A leucine at the end of an alanine-rich helix marks this site on an NmrA-like domain-containing protein, the target of a 64-residue minibinder. Every structure and every change in binding described here is computed, and none has been confirmed by measurement.

Target: MLNGMFTDLLTGQAPVVLFGLKRVMYYGRADQPLDFTTTANTAEFTAAAALDPTAPRYLRVAGEVASVRGLQQAASQATGQPFKLLRVGPVSVLGGLIKATKTLMPTSNEVFPPWQGMQYLHNMFTGLPKLTPLDNARYPDIRWTSVREVLATRK

Starting binder: FSKEEIEKLKEKILEEFKKLEPGKKVELKVKISKDIEIYININYLVIRVQVDDNIIELVVGYNV

Predicted complex (target, then binder):
């Protein structure tokens, strides 16, 4: 993995920005830098790279780097309502939840079982898969969509 | 390749991203020209592109 999280997931599928509770839920450190890229920007970059005969074999992109505090600010600005942080615990708590979910949900033949989504969040909050160096500048015509812009569209 | 051709490919890829669900993979095969066939496999945000008989891995995502 080298893309962090799809920003699009913040409005629905990922339990991070909780619009109903006016909270941003996280594990670990509130100031951990996180990588966010929209699916549209990802598709745009992928298309350009696929048709570029000079593209290197591996490319890394992140539309915006933001912390959980940055998400709180973006959500507050996008909705006009104050959001607060909700720290669940250290990242190890999420690790425990992943193990419980794997035990309670039988092995799936699907490529993306539910517990893998939780594993994805765990890895993101540790900061270990932080994308560096970034290749965003390789295709300068791409306008990278911000977290605030995505949250403002709230699907 | 023209900007229009890139935009068309982007739209096809984006449409496949909308189908992405937990526990599912998304596959896309696109013939851009007589000599270029692009195969895109989106799994854990890893995008693998095949051009003709050569495979180019465009790693724009996360691999667990």
């Amino acid at each position: 993995m080298l893309n962090g999280m799809f920003t699009d997931l913040l409005t629905g599928q990922a339990p991070v920005v909780l619009f109903g509770l006016k909270r941003v839920m996280y594990y670990g450190r509130a100031d951990q830098p996180l990588d966010f890229t929209t699916t549209a920007n990802t598709a745009e970059f992928t298309a350009a790279a696929a048709l570029d005969p000079t593209a290197p074999r591996y490319l890394r992109v992140a539309g915006e780097v933001a912390s959980v505090r940055g998400l709180q600010q973006a959500a507050s600005q996008a909705t006009g309502q104050p959001f607060k942080l909700l720290r669940v615990g250290p990242v190890s708590v999420l690790g425990g939840l992943i193990k419980a979910t794997k035990t309670l949900m039988p092995t799936s033949n699907e490529v993306f079982p539910p517990w893998q989504g939780m594993q994805y969040l765990h890895n993101m909050f540790t900061g270990l898969p932080k994308l560096t160096p970034l290749d965003n500048a390789r295709y300068p015509d791409i306008r990278w969509t911000s977290v605030r812009e995505v949250l403002a569209t709230r699907k | 390749f023209s900007k229009e051709e890139i935009e068309k490919l982007k739209e096809k890829i984006l449409e496949e991203f909308k189908k992405l669900e937990p526990g599912k993979k998304v596959e896309l095969k696109v013939k851009i020209s007589k000599d270029i066939e692009i195969y895109i496999n989106i799994n854990y945000l890893v995008i693998r592109v095949q051009v003709d008989d050569n495979i180019i891995e465009l790693v724009v995502g996360y691999n667990v």

Each mutant is built on the working design, the best binder so far, and compared with it.

## Val60Pro

Val60, on the binder's fourth strand, only grazes target Asn3 and Thr42. Is Val60Pro an upgrade for binding?

No, it is predicted to be a sideways move, so valine stays. Proline makes no lasting target contact, and there was probably little to lose in this pose.

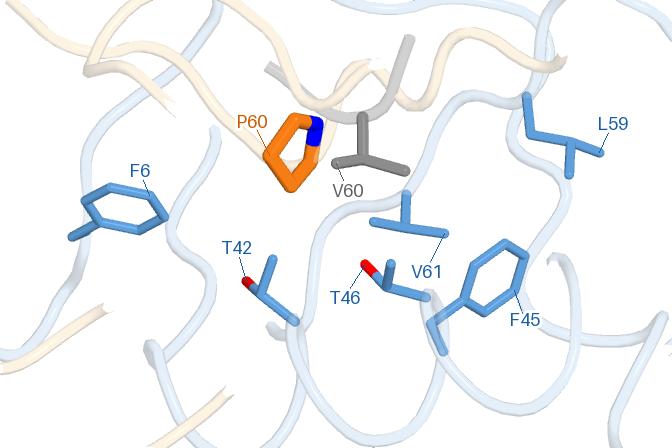
Val60Pro, with the old side chain in gray, the new in orange, and target residues including Thr42, Phe45 and Val61 in blue. The close-ups each come from a single predicted structure, whose polar contacts are dashed; the description keeps to bonds found in a majority of the models.

## Lys10Tyr

Lys10, on the binder's helix, lies against target Ala43 and Glu44. Does Lys10Tyr make a weaker or stronger partner?

Weaker, the prediction says, and lysine stays. The mutant cannot be placed reliably. A flexible, positive side chain may suit the neighboring glutamate better than a bulky ring does.

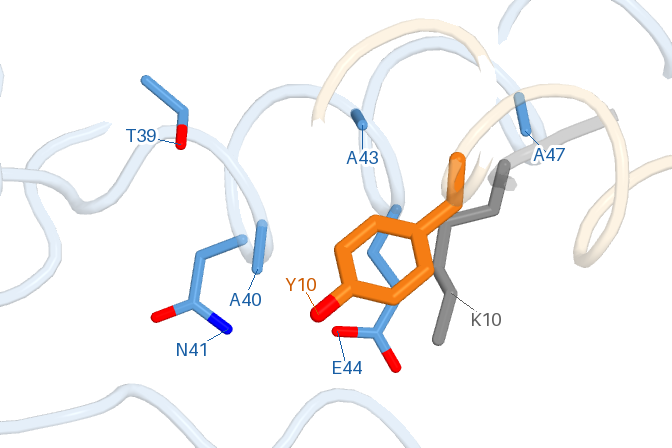
Lys10Tyr laid onto the earlier design's pose, near target Ala43 and Glu44.

## Leu58Glu and Val64His

Binder Leu58 touches target Leu59, while binder Val64 meets target Gln119. Are Leu58Glu and Val64His together a help, a hindrance or neither?

A predicted hindrance, so both are dropped. No dependable pose emerges. Putting a charge against a leucine could be costly, but the two mutations cannot be separated.

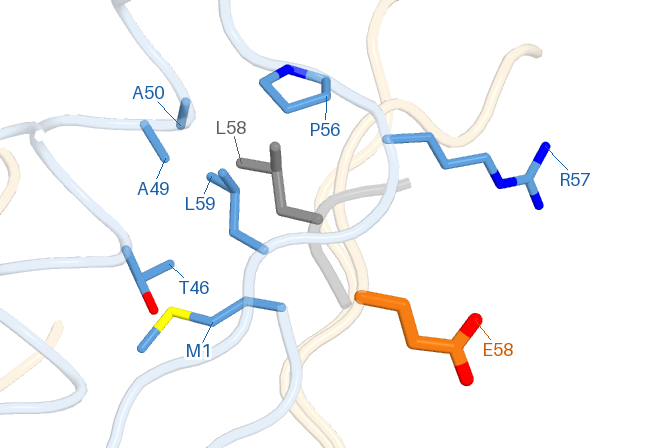
Leu58Glu, with target Thr46, Ala50 and Leu59.

## Leu9Gly and Leu14Ala

Binder Leu9 covers target Ala47 and Leu51, and binder Leu14 touches target Ala40. True or false: Leu9Gly with Leu14Ala loosens binding?

True, the modelled binding is less tight, and both leucines stay. The mutant's placement is uncertain. Both mutations remove nonpolar surface, and glycine may also destabilize the helix.

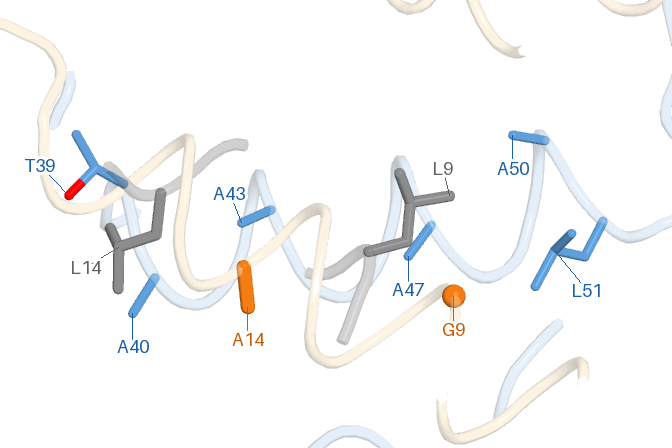
Leu9Gly and Leu14Ala, with target Ala40, Ala47 and Leu51.

## Pro22Ala and Tyr62Asn

In the binder's loops, Pro22 rests on target Phe112, and Tyr62 on target Met1, Tyr120 and Pro129. Is Pro22Ala with Tyr62Asn an upgrade?

Yes, a predicted upgrade, and both enter the working design. Ala22 has no steady partner, and Asn62 only brushes target Leu34, Asp35, Leu128 and Pro129. But the binder shifts: its Val59 gains a backbone hydrogen bond with target Val61, its Val60 meets target Thr37 and Val61, and its Tyr44 leaves target Phe112. Better strand pairing may explain the gain, though this mutant cannot show which mutation is responsible.

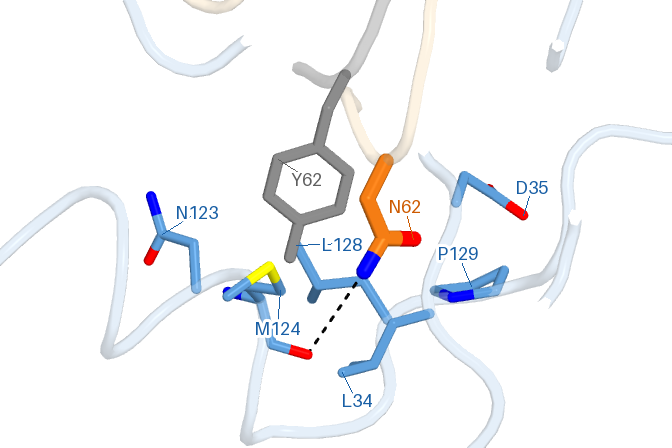
Tyr62Asn, with the old binder laid onto the new pose, near target Asp35, Leu128 and Pro129.

## Ile13Trp

The binder's helical Ile13 sits against target Ala43, Thr46 and Ala47. Is the Ile13Trp mutant a weaker or stronger partner?

Far weaker, by prediction, so isoleucine stays. No convincing pose is found. Tryptophan is probably too large for the space between two closely packed helices.

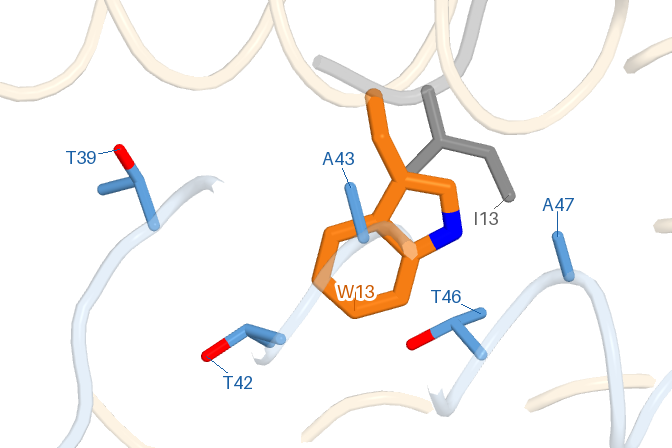
Ile13Trp laid onto the earlier design's pose, with target Ala43, Thr46 and Ala47.

## Ile6Ala

Earlier in the binder's helix, Ile6 contacts target Ala47 and Leu51. What is the verdict on Ile6Ala: help, hindrance or neither?

A computed hindrance, and it is discarded. The pose becomes uncertain, plausibly because alanine is too short to cover this nonpolar patch.

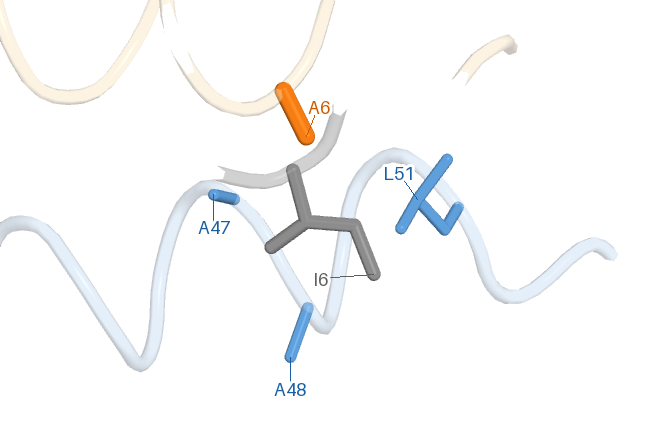
Ile6Ala, with target Ala47, Ala48 and Leu51.

## Ile56Ala

Ile56, on the binder's fourth strand, leans on target Ala55. True or false: the Ile56Ala mutant binds less tightly?

True, as predicted here, so isoleucine remains. There is no trustworthy pose to inspect, but the shorter side chain may deprive the strand of hydrophobic support.

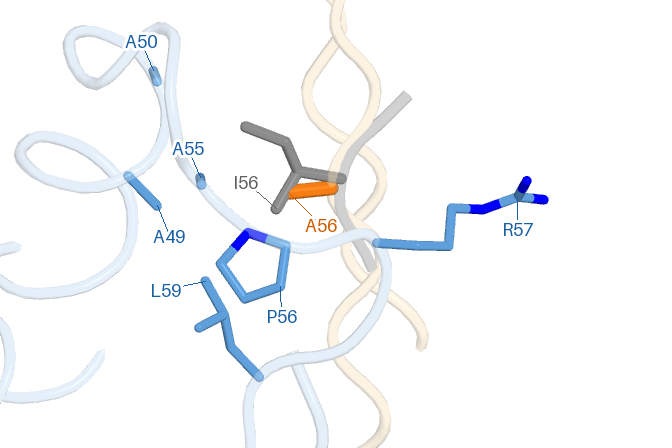
Ile56Ala, with target Ala55, Pro56 and Leu59.

## Leu45Ala

Leu45 reaches from a binder loop to target Phe6. Is Leu45Ala an upgrade?

No, the expected binding is about the same, and leucine stays. Alanine touches target Leu2 instead, while binder Ile38 picks up target Ala50. These nonpolar contacts may offset the loss.

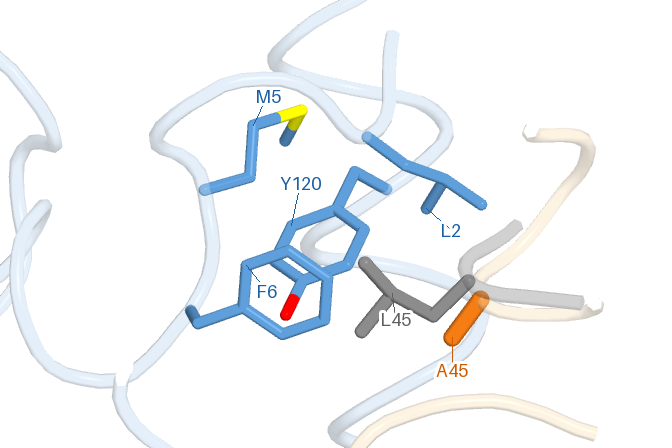
Leu45Ala, with target Leu2, Met5 and Phe6.

## Ile6Tyr

Binder Ile6 still lies on target Ala47 and Leu51. Does Ile6Tyr make a weaker or stronger partner?

Far stronger, the prediction says, and it joins the working design. Tyrosine contacts target Glu44, Ala47 and Ala48 and hydrogen-bonds to the Glu44 backbone. Its ring probably supplies the coverage alanine lacked, with a polar anchor added. Elsewhere, binder Glu21 gains a backbone hydrogen bond to target Gln13, while binder Glu57 loses a salt bridge with target Arg57.

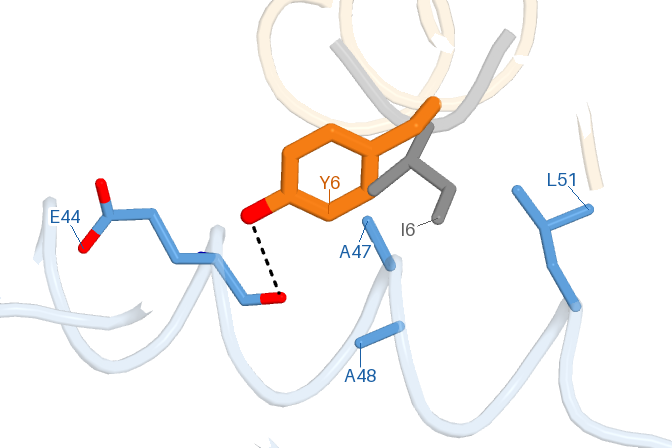
Ile6Tyr, with target Glu44, Ala47, Ala48 and Leu51.

## Ala22Pro

Binder Ala22 now just skims target Gln13. Is Ala22Pro, which restores the original residue, a help, a hindrance or neither?

A predicted help, and it is carried forward. Proline settles against target Tyr120. Binder Leu14, Ile38 and Tyr44 gain contacts with target Ala40, Ala50 and Phe6, respectively. Binder Glu21 loses its hydrogen bond but escapes the like charge of target Asp8. Proline's rigid ring may both steady the loop and suit the aromatic surface.

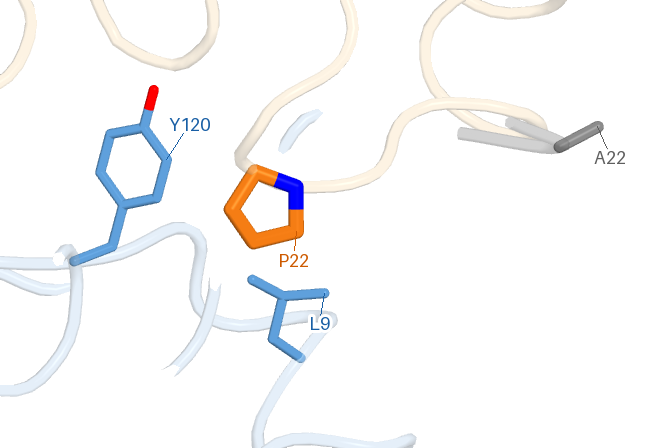
Ala22Pro, with the old binder laid onto the new pose, near target Leu9 and Tyr120.

## Asn62Tyr

Binder Asn62 now hydrogen-bonds through its backbone to target Asp35 and through its side chain to the backbone of target Lys130, and touches target Leu134. True or false: Asn62Tyr loosens binding?

True, and the predicted loss is large, so asparagine stays. Tyrosine trades those interactions for contact with target Leu2, and binder Gly61 loses its hydrogen bond to target Arg60. This spot seems to need a compact polar residue.

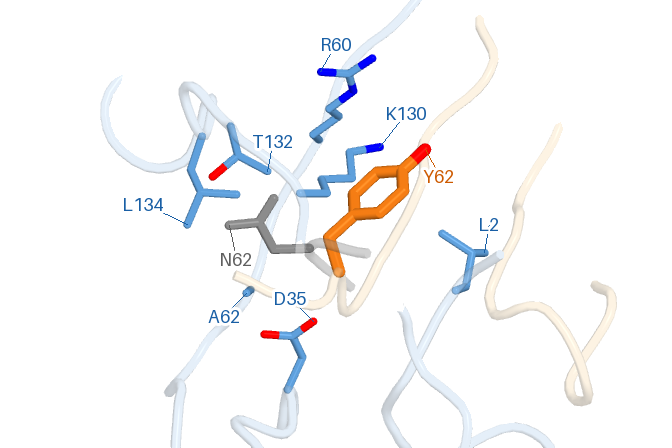
Asn62Tyr, with target Leu2, Asp35, Lys130 and Leu134.

## Glu21Leu and Val60Phe

The binder's loop residue Glu21 has no persistent target contact, and its Val60 touches target Thr37. Is Glu21Leu with Val60Phe an upgrade?

No, it is a computed downgrade, and neither is kept. Leucine reaches target Phe6, Leu9, Gln13 and Thr39, and phenylalanine covers target Thr37, Thr42 and Val61. However, binder Leu14, Ile38 and Tyr44 lose their recently gained contacts. The new packing may come at the expense of the wider fit.

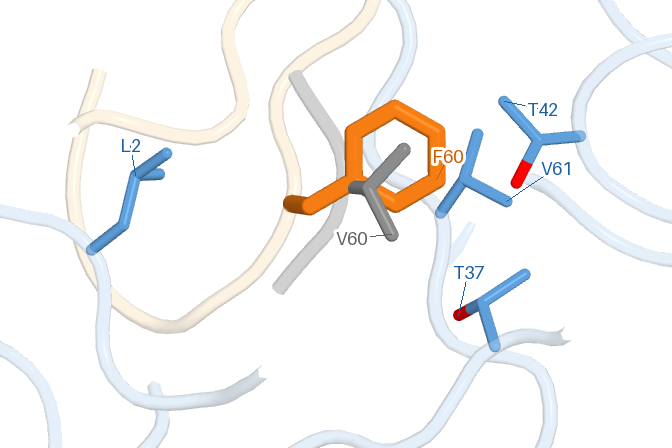
Val60Phe, with target Thr37, Thr42 and Val61.

## Glu57Lys

Binder Glu57 pairs backbone to backbone with target Arg57 and Leu59 and rests against target Tyr58. Does Glu57Lys make a weaker or stronger partner?

Far weaker in the model, so glutamate stays. Lysine keeps those contacts, though others go, including binder Val59 against target Arg60. Charge is the likely cause, since lysine brings a positive group to a target strand bearing Arg57 and Arg60.

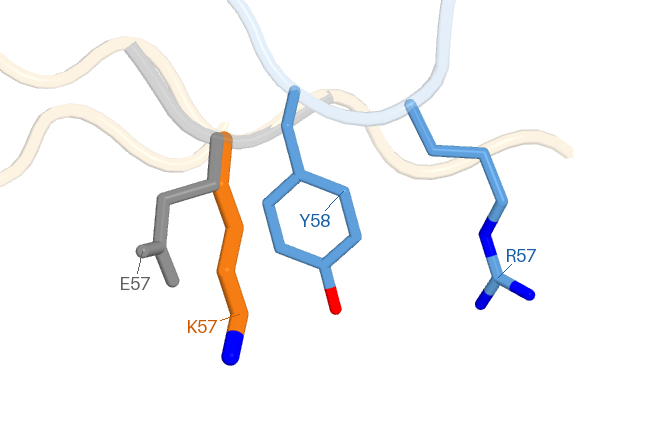
Glu57Lys, with target Arg57 and Tyr58.

## Leu45Asp and Val60Phe

Binder Leu45 now nestles among target Leu2, Met5 and Phe6, while binder Val60 meets target Thr37. Do Leu45Asp and Val60Phe help, hinder or neither?

They are predicted to hinder greatly, and both are dropped. Aspartate keeps Leu2 and hydrogen-bonds to target Asn3 but leaves Met5 and Phe6. Phenylalanine again adds target Thr42 and Val61. A charge beside a greasy patch, extra bulk on the strand, or both could be responsible.

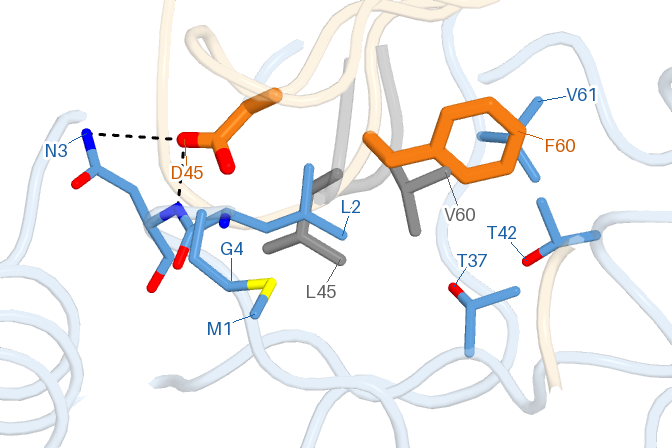
Leu45Asp and Val60Phe, with target Leu2, Asn3, Thr37 and Val61.

## Lys24Gln

Lys24 sits in a binder loop with no stable target contact. True or false: the Lys24Gln mutant binds less tightly?

True, by prediction, and lysine stays. Glutamine finds no partner either, and binder Leu14 slips off target Ala40. The contacts offer no clear explanation.

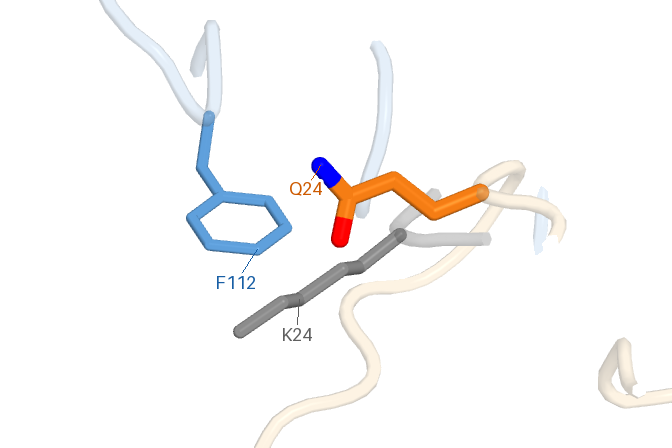
Lys24Gln, with target Phe112.

## Leu58Ile and Asn62Tyr

Binder Leu58 fits against target Phe45, Thr46, Leu59 and Val61, and binder Asn62 engages target Asp35, Lys130 and Leu134. Is Leu58Ile with Asn62Tyr an upgrade?

No, it is a large predicted downgrade, and neither is kept. Isoleucine loses target Val61. Tyrosine keeps the Asp35 bond and touches target Pro129 and Lys130, but lacks the hydrogen bond to the Lys130 backbone. Asn62Tyr alone was already very costly, so the effect of Leu58Ile is unclear.

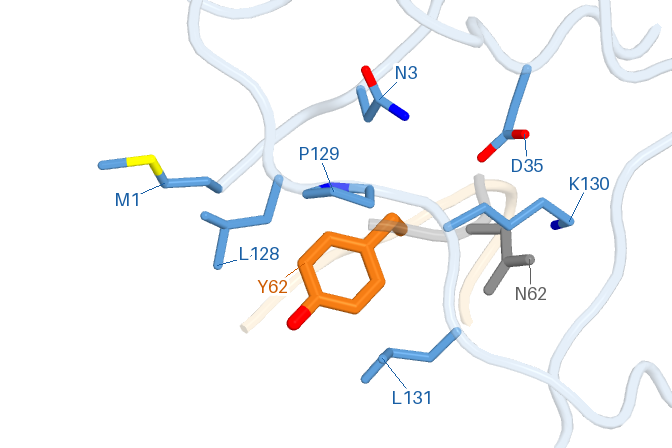
Asn62Tyr, with target Asp35, Pro129 and Lys130.

## What the target wants

The best design carries Ile6Tyr and Tyr62Asn, with Pro22 restored, and is predicted to bind far better than the starting binder.

Final binder: FSKEEYEKLKEKILEEFKKLEPGKKVELKVKISKDIEIYININYLVIRVQVDDNIIELVVGNNV

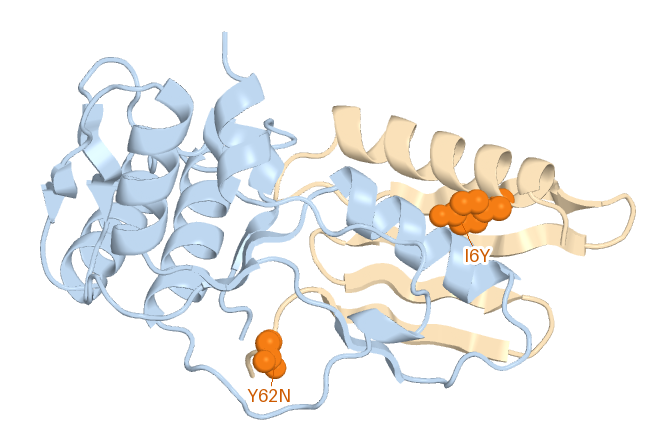
The final complex, with the target in pale blue, the binder in pale orange and the side chains changed by Ile6Tyr and Tyr62Asn as orange spheres.

The predictions favor a binder helix fitted closely to the target's alanine-rich helix. That means tyrosine at position 6 to cover Ala47, Ala48 and Leu51 and bond to the backbone, aliphatic side chains at 9, 13 and 14, lysine at 10, and Phe17 packing alongside.

They also favor a binder strand paired with target residues 57 to 61, with nonpolar side chains at binder positions 56 and 58 and a negative one at 57. In the binder's loops, they prefer proline at 22 and a compact, hydrogen-bonding asparagine at 62, while 45 accepts leucine or alanine.

They argue against large rings at binder positions 10, 13 and 62, alanine at 6 or 56, a positive charge at 57 and, for unclear reasons, glutamine at 24. Acids at 45 or 58, phenylalanine at 60 and smaller residues at 9 and 14 are also suspect, though each appears only alongside another mutation.